Biochemist: The target is a Hedgehog/Intein (Hint) domain-containing protein from Paracoccus, possibly just one domain of it: MILTEAGEMPVERLVPGTRVMTRDNGLQELRWTGSRVVDAAMLDQNPNLRPIRIAAGALGNGLPRRELIVSPQHRVLVRSRIAQKMFGAAEVLVAAKQLLQIDGIDIATDLESVEYFHFLFDRHEIVLSEGAETESLYTGPEALKAVGPAACEEIFAIFPELRDMPKDHAPQGARLLASGRQGRKLAVRHAQHQKALVQ

The starting design is an 85-residue minibinder: HDRDRDRDRDLIDRDRLREKGYLMPARANFYRTLLEMARKGNEEAFRYIVDQVRYAYNPRILKRLLVRLARENGLNEAADRLARQ

Modelled complex:
Amino acid sequence: MILTEAGEMPVERLVPGTRVMTRDNGLQELRWTGSRVVDAAMLDQNPNLRPIRIAAGALGNGLPRRELIVSPQHRVLVRSRIAQKMFGAAEVLVAAKQLLQIDGIDIATDLESVEYFHFLFDRHEIVLSEGAETESLYTGPEALKAVGPAACEEIFAIFPELRDMPKDHAPQGARLLASGRQGRKLAVRHAQHQKALVQ
Amino acid sequence: HDRDRDRDRDLIDRDRLREKGYLMPARANFYRTLLEMARKGNEEAFRYIVDQVRYAYNPRILKRLLVRLARENGLNEAADRLARQ
Repeated sequence: MILTEAGEMPVERLVPGTRVMTRDNGLQELRWTGSRVVDAAMLDQNPNLRPIRIAAGALGNGLPRRELIVSPQHRVLVRSRIAQKMFGAAEVLVAAKQLLQIDGIDIATDLESVEYFHFLFDRHEIVLSEGAETESLYTGPEALKAVGPAACEEIFAIFPELRDMPKDHAPQGARLLASGRQGRKLAVRHAQHQKALVQ
Repeated sequence: HDRDRDRDRDLIDRDRLREKGYLMPARANFYRTLLEMARKGNEEAFRYIVDQVRYAYNPRILKRLLVRLARENGLNEAADRLARQ
């Protein structure tokens, strides 16, 4: 459930034009949505595509209010003194798969298939998913490859400038995007010190 | 790169918040938008505010700050609802 102007809305009901609450920029209009189904055969052949389950409260401060099922690369916001010490920034975005050392964050192996949804604004945004702060689609080169060529052409129709963006140029993220190694190191330190990811 | 300036301001403003009890501007804008949504009948936005107060380091101070923020922005019904929490 994503917080919108109209209340909480299931991610599968988000459409372009929906006004979504963002952490940094108030209510913002979605520009694009898309999804991809990953079936049982694909999950068996690609275990790294299995979703991450974030149990209720696993992030701290009673968040998320209900469990979240997210793709492994989907980033959640970490706000902590440990992040401040490691990155020079109290708030960083970390891919869910890098947080597996945290109690209540696990690979969901009980699902036969999953549909991953993506939603895009004019800029990279942080939205509220069951009260947890999570990212919108980040239009870096790897993310654009991952959505597939049909979805990518839809995005380019809306943002033609992305088609011509140099491959070594990364768009600005809403926060620092932790690398996989840095994100895992952050999670280990939180687990070692028993400190909530969201303070 | 506003992140570094925001960090420095956060450190200074944290000291003043401890003494005077007010919100950083970016945080105030975020909550003002939630309060406006709540005034328009968005109950999930209001519930989010209540939960943030509940889990705050000092719930009484954050509640007082958010009630004041609502009143300063003409959101008196939302302020009254929040004060009753």

Where do they meet?

Structural biologist: The binder's helix 3 lies against target strand residues L3, M21, L27 and L128, a hydrophobic patch with R23 beside it. The binder's next loop meets the target backbone at T4 and E5, and helix 4 reaches target loop residues E8, N61, G62 and G131. All the structures and binding effects here come from computation rather than measurement.

Biochemist: The first trial is A26R, in binder helix 3, where alanine makes no steady target contact. Could it give the binder a tighter hold?

Structural biologist: No, the predicted hold stays similar. R26 forms a salt bridge with target D24 but also approaches target R175, so attraction and repulsion may cancel. The starting design remains the incumbent, our best so far.

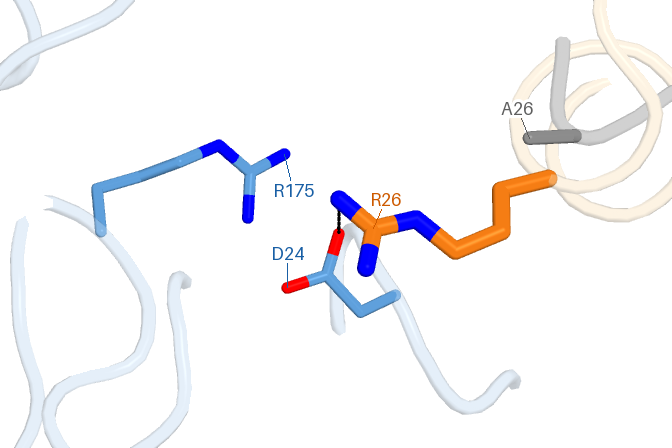
A26R near target D24 and R175, with the old side chain gray, the new one orange and target residues blue. These views use one predicted model apiece and draw its polar contacts as dashes; the text follows the consensus of the predictions, so the two can differ.

Biochemist: Binder loop residue N42 hydrogen-bonds to the backbone of target T4 and E5. How would you characterise the impact of N42W on the bound state?

Structural biologist: It is predicted to be greatly destabilised, and no reliable binding pose emerges. Tryptophan probably cannot reproduce the small amide's hydrogen bonding so close to the target backbone.

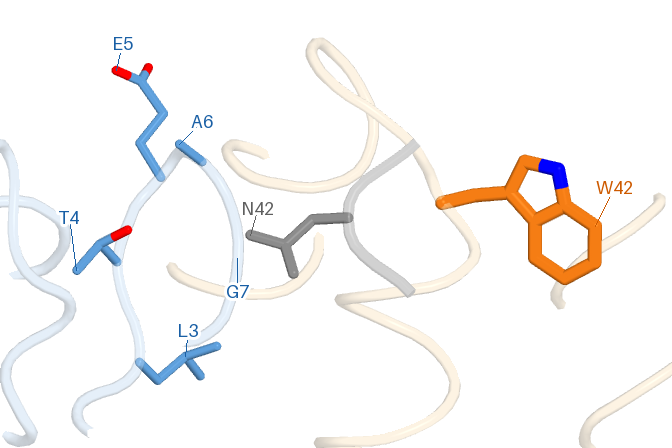
N42W laid onto the earlier design's pose, beside target L3 through G7.

Biochemist: L34, in binder helix 3, rests against target M21. Estimate whether L34V improves, impairs or maintains binding.

Structural biologist: It likely impairs binding severely, and the binder can no longer be placed with confidence. Valine is shorter and less suited to helices, so it may both fall short of M21 and unsettle helix 3.

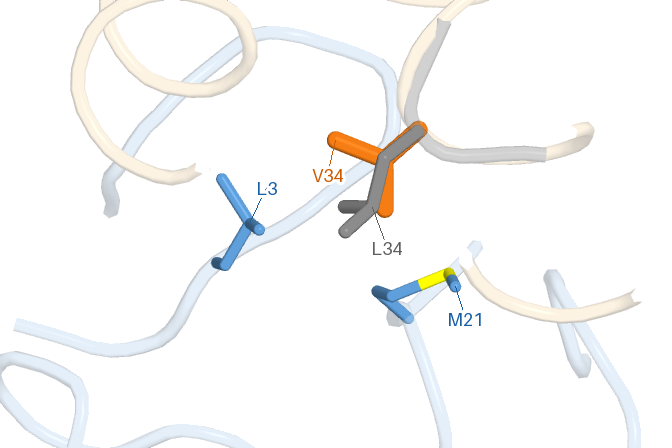
L34V laid onto the earlier design's pose, with target L3 and M21.

Biochemist: Y55, in binder helix 4, lies against target N61 and G62. Is the design a worse binder than the incumbent after Y55N?

Structural biologist: Yes, it is predicted to bind worse, with an uncertain pose. Glycine leaves the backbone exposed for a flat ring to cover, and asparagine probably offers too little surface for that.

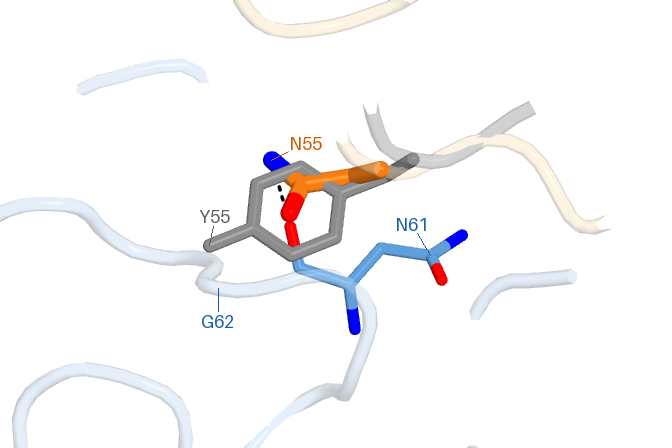
Y55N with target N61 and G62.

Biochemist: Binder D51, also in helix 4, only grazes target R65. Could D51Y tighten the hold?

Structural biologist: No, the modelled hold is looser, and there is no dependable pose to inspect. So slight a starting contact explains little, though a negative charge may suit the neighbourhood of R65 better than a bulky ring.

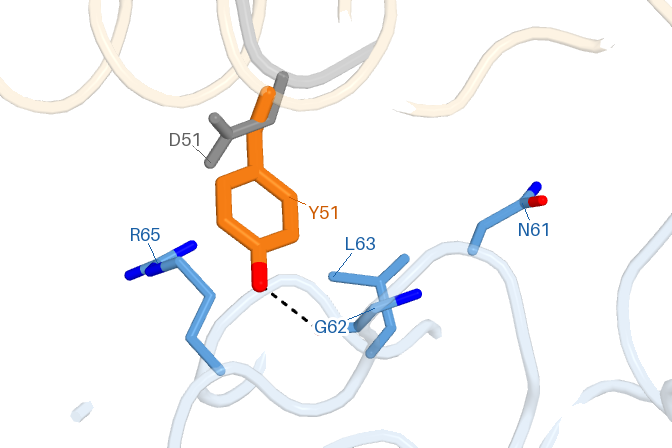
D51Y with target N61, G62, L63 and R65.

Biochemist: Back at binder N42, which bonds to the backbone of target T4 and E5, what does N42F do to the bound state?

Structural biologist: The computed bound state is destabilised, though less than with tryptophan, and its geometry is unclear. Phenylalanine's side chain cannot replace those hydrogen bonds. Both aromatic mutations suggest that this loop position needs a compact polar group.

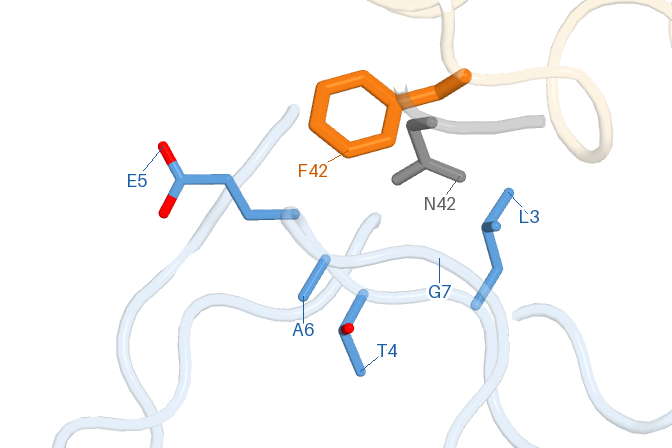
N42F beside target L3 through G7.

Biochemist: L34R puts arginine where the binder's leucine touches target M21. Would you expect improved, impaired or maintained binding?

Structural biologist: Likely impaired, by a wide margin, with no convincing placement of the binder. Burying a charge against methionine is probably costly. Taken with valine, this suggests that both shape and hydrophobicity matter here.

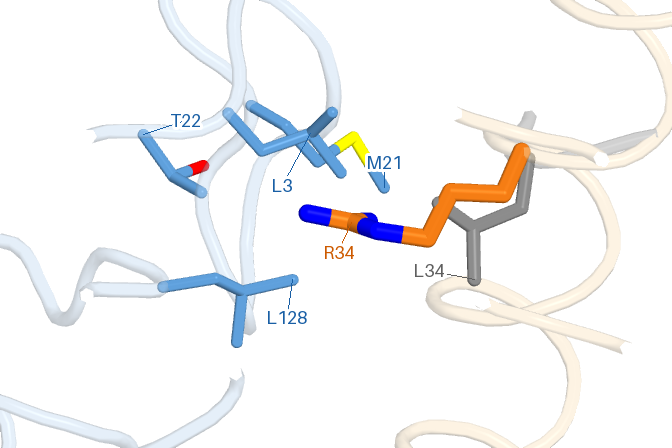
L34R laid onto the earlier design's pose, with target L3, M21, T22 and L128.

Biochemist: M37, in binder helix 3, nestles among target L3, M21 and L27. Is the binder worse after M37L?

Structural biologist: No, it is predicted to bind about the same. L37 keeps target L27 and trades L3 and M21 for E5. A hydrophobic side chain of similar volume seems acceptable, but the starting design stays the incumbent.

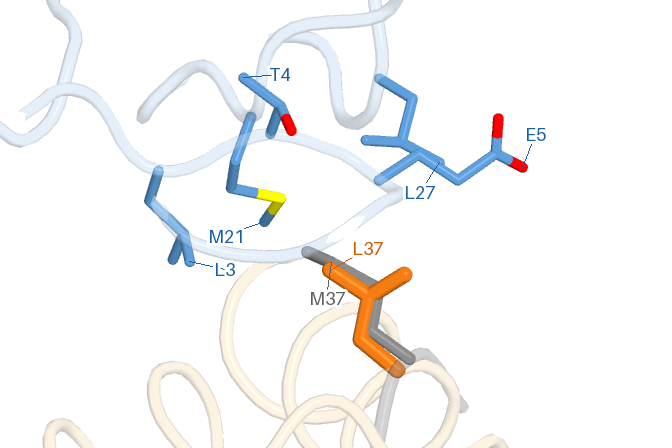
M37L with target L3, T4, E5, M21 and L27.

Biochemist: E44, in binder helix 4, sits against target E8. Could E44A give a tighter hold?

Structural biologist: Yes, the predicted hold is tighter. A44 still touches E8, and binder D51 gains a salt bridge with target R65. Removing a negative charge beside another plausibly relieves repulsion and lets the helix settle. E44A is carried forward in the new incumbent.

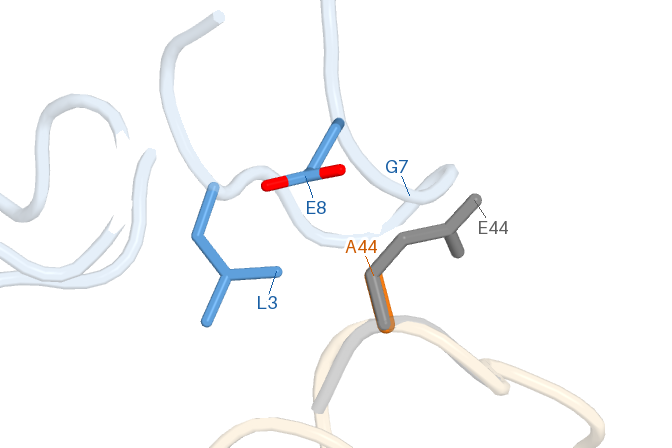
E44A with target L3, G7 and E8.

Biochemist: On this incumbent, binder A26 still has no steady target partner. How does A26R affect the bound state now?

Structural biologist: The modelled bound state is essentially unaltered, so the mutation is left out. R26 again approaches target R175, this time without the salt bridge. The position may simply be too peripheral for either interaction to matter much.

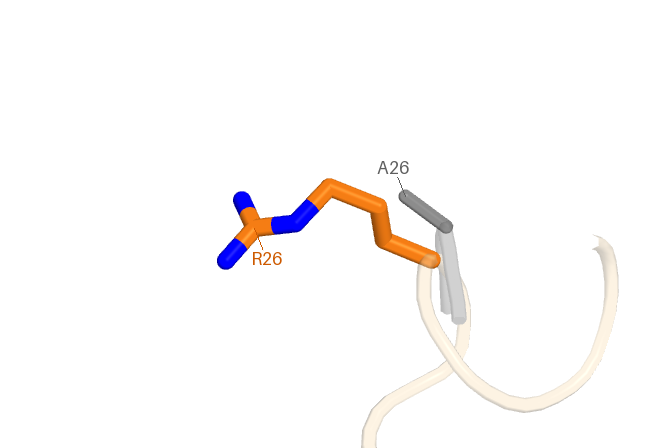
A26R, with no target residue close enough to be drawn.

Biochemist: Y55D replaces the binder's ring on target N61 and G62 with aspartate. Does that improve, impair or maintain binding?

Structural biologist: It likely impairs it. D55 touches N61 but loses G62. As with asparagine, a short polar side chain seems unable to cover this loop as tyrosine does.

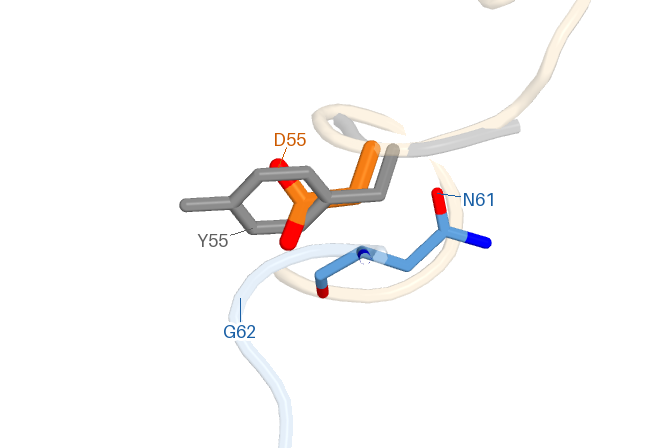
Y55D with target N61 and G62.

Biochemist: Take binder M37 again, against target L3, M21 and L27. Does M37V make a worse binder than the incumbent?

Structural biologist: Yes, far worse in the prediction, which yields no trustworthy pose. Since leucine is tolerated, hydrophobicity alone seems insufficient. Valine probably lacks the reach, and its branching next to the backbone may strain the helix.

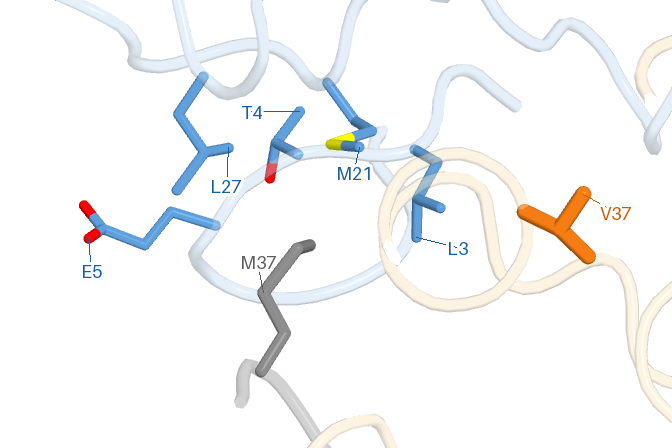
M37V laid onto the earlier design's pose, with target L3, T4, E5, M21 and L27.

Biochemist: F30, in binder helix 3, presses on target M21, R23 and L128. Could F30Q strengthen the hold?

Structural biologist: No, a much looser hold is expected, and where the binder sits becomes uncertain. The ring probably anchors it on the hydrophobic patch, a job for which flexible, polar glutamine is poorly suited.

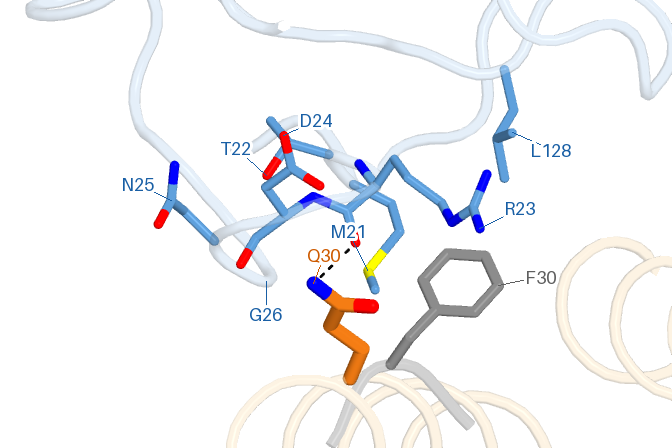
F30Q with target M21 through G26 and L128.

Biochemist: H1, at the binder's N-terminus, has no lasting contact with the target. How would you describe the bound state after H1G?

Structural biologist: It is predicted to be stabilised, so H1G joins E44A in the incumbent. G1 makes no steady target contact either, and the contacts do not explain the gain.

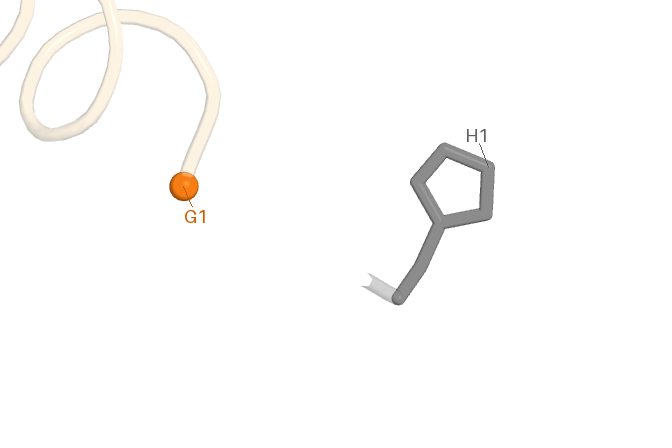
H1G, with the old binder laid onto the new pose and no target residue close enough to be drawn.

Biochemist: R7, in binder helix 1, also lacks a steady target contact. What is your estimate for R7K?

Structural biologist: It likely maintains binding, and the incumbent stands. K7 finds no regular partner either, so exchanging positive side chains here presumably changes little.

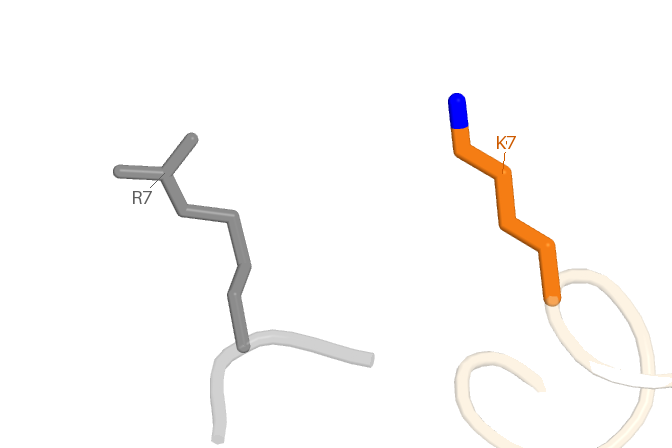
R7K, with the old binder laid onto the new pose and no target residue near enough to show.

Biochemist: Y48, in binder helix 4, lies across target L128 and G131. Is the binder worse after Y48L?

Structural biologist: Yes, its computed binding is worse. L48 retains L128 but loses G131, which suggests that the longer, flatter tyrosine spans a surface leucine only partly covers.

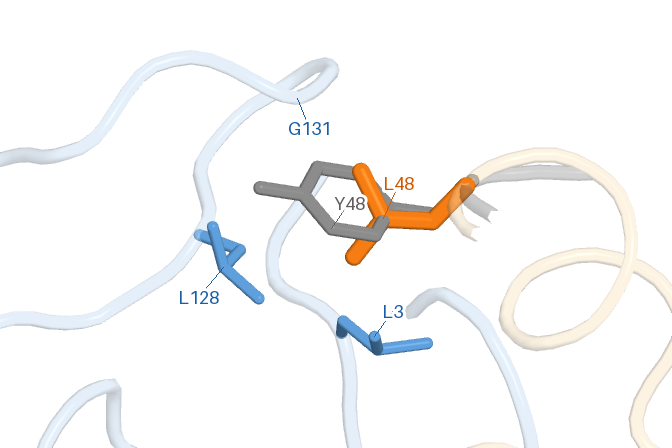
Y48L with target L3, L128 and G131.

Biochemist: R27, in binder helix 3, sits near the similarly charged target R23. Could R27D give the binder a tighter hold?

Structural biologist: Yes, a tighter hold is predicted, and R27D is kept. D27 forms a salt bridge with R23, plausibly turning repulsion into attraction. The pose also shifts: binder L11 now meets target R79 and S80, while binder R14 comes near the positive charge of R79. The gain may therefore reflect more than the salt bridge.

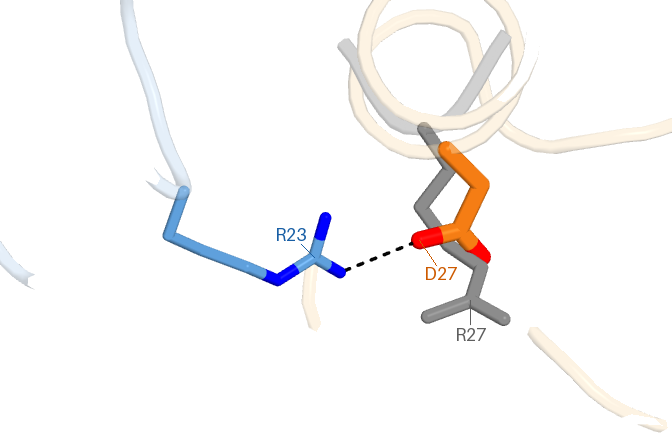
R27D with target R23.

Biochemist: Which design comes out best overall?

Structural biologist: The one carrying H1G, R27D and E44A, which is predicted to bind far better than the start, with a confidently modelled interface: GDRDRDRDRDLIDRDRLREKGYLMPADANFYRTLLEMARKGNEAAFRYIVDQVRYAYNPRILKRLLVRLARENGLNEAADRLARQ

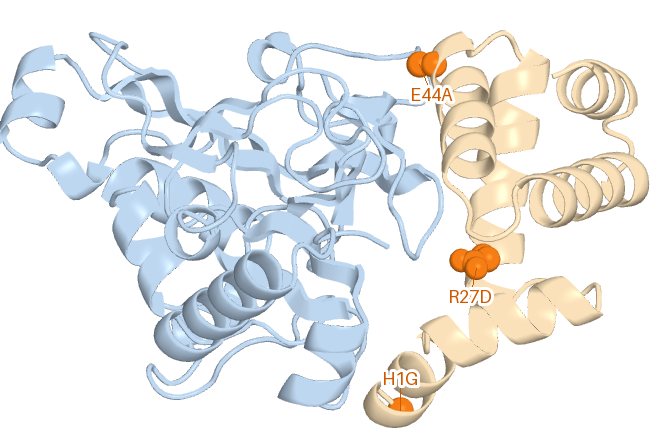
The whole final complex, with the target pale blue, the binder pale orange and side chains that differ from the start as orange spheres.

Biochemist: So what does this target want from a binder?

Structural biologist: The predictions favor a hydrophobic centre over target M21 and its neighbours, supplied by the binder's aromatic F30, leucine at 34, and methionine or leucine at 37. Around it, they favor binder N42 for hydrogen bonding to the target backbone, and the broad rings of Y48 and Y55 over target G131 and G62, respectively.

At the rim, they favor compatible charges: binder aspartates at 27 and 51 facing target R23 and R65, and a small neutral residue at 44 beside target E8. In the final model, binder R9 also forms salt bridges with target D24 and E91, while binder L11 and I12 lie along target R79 to R81, though no trial tests those positions.

The changes to avoid, by these predictions, are valine at binder positions 34 or 37, polar or charged residues in place of F30 or L34, aromatics at 42 or 51, and smaller side chains at 48 or 55. Like charges facing target E8 or R23 also appear best left out.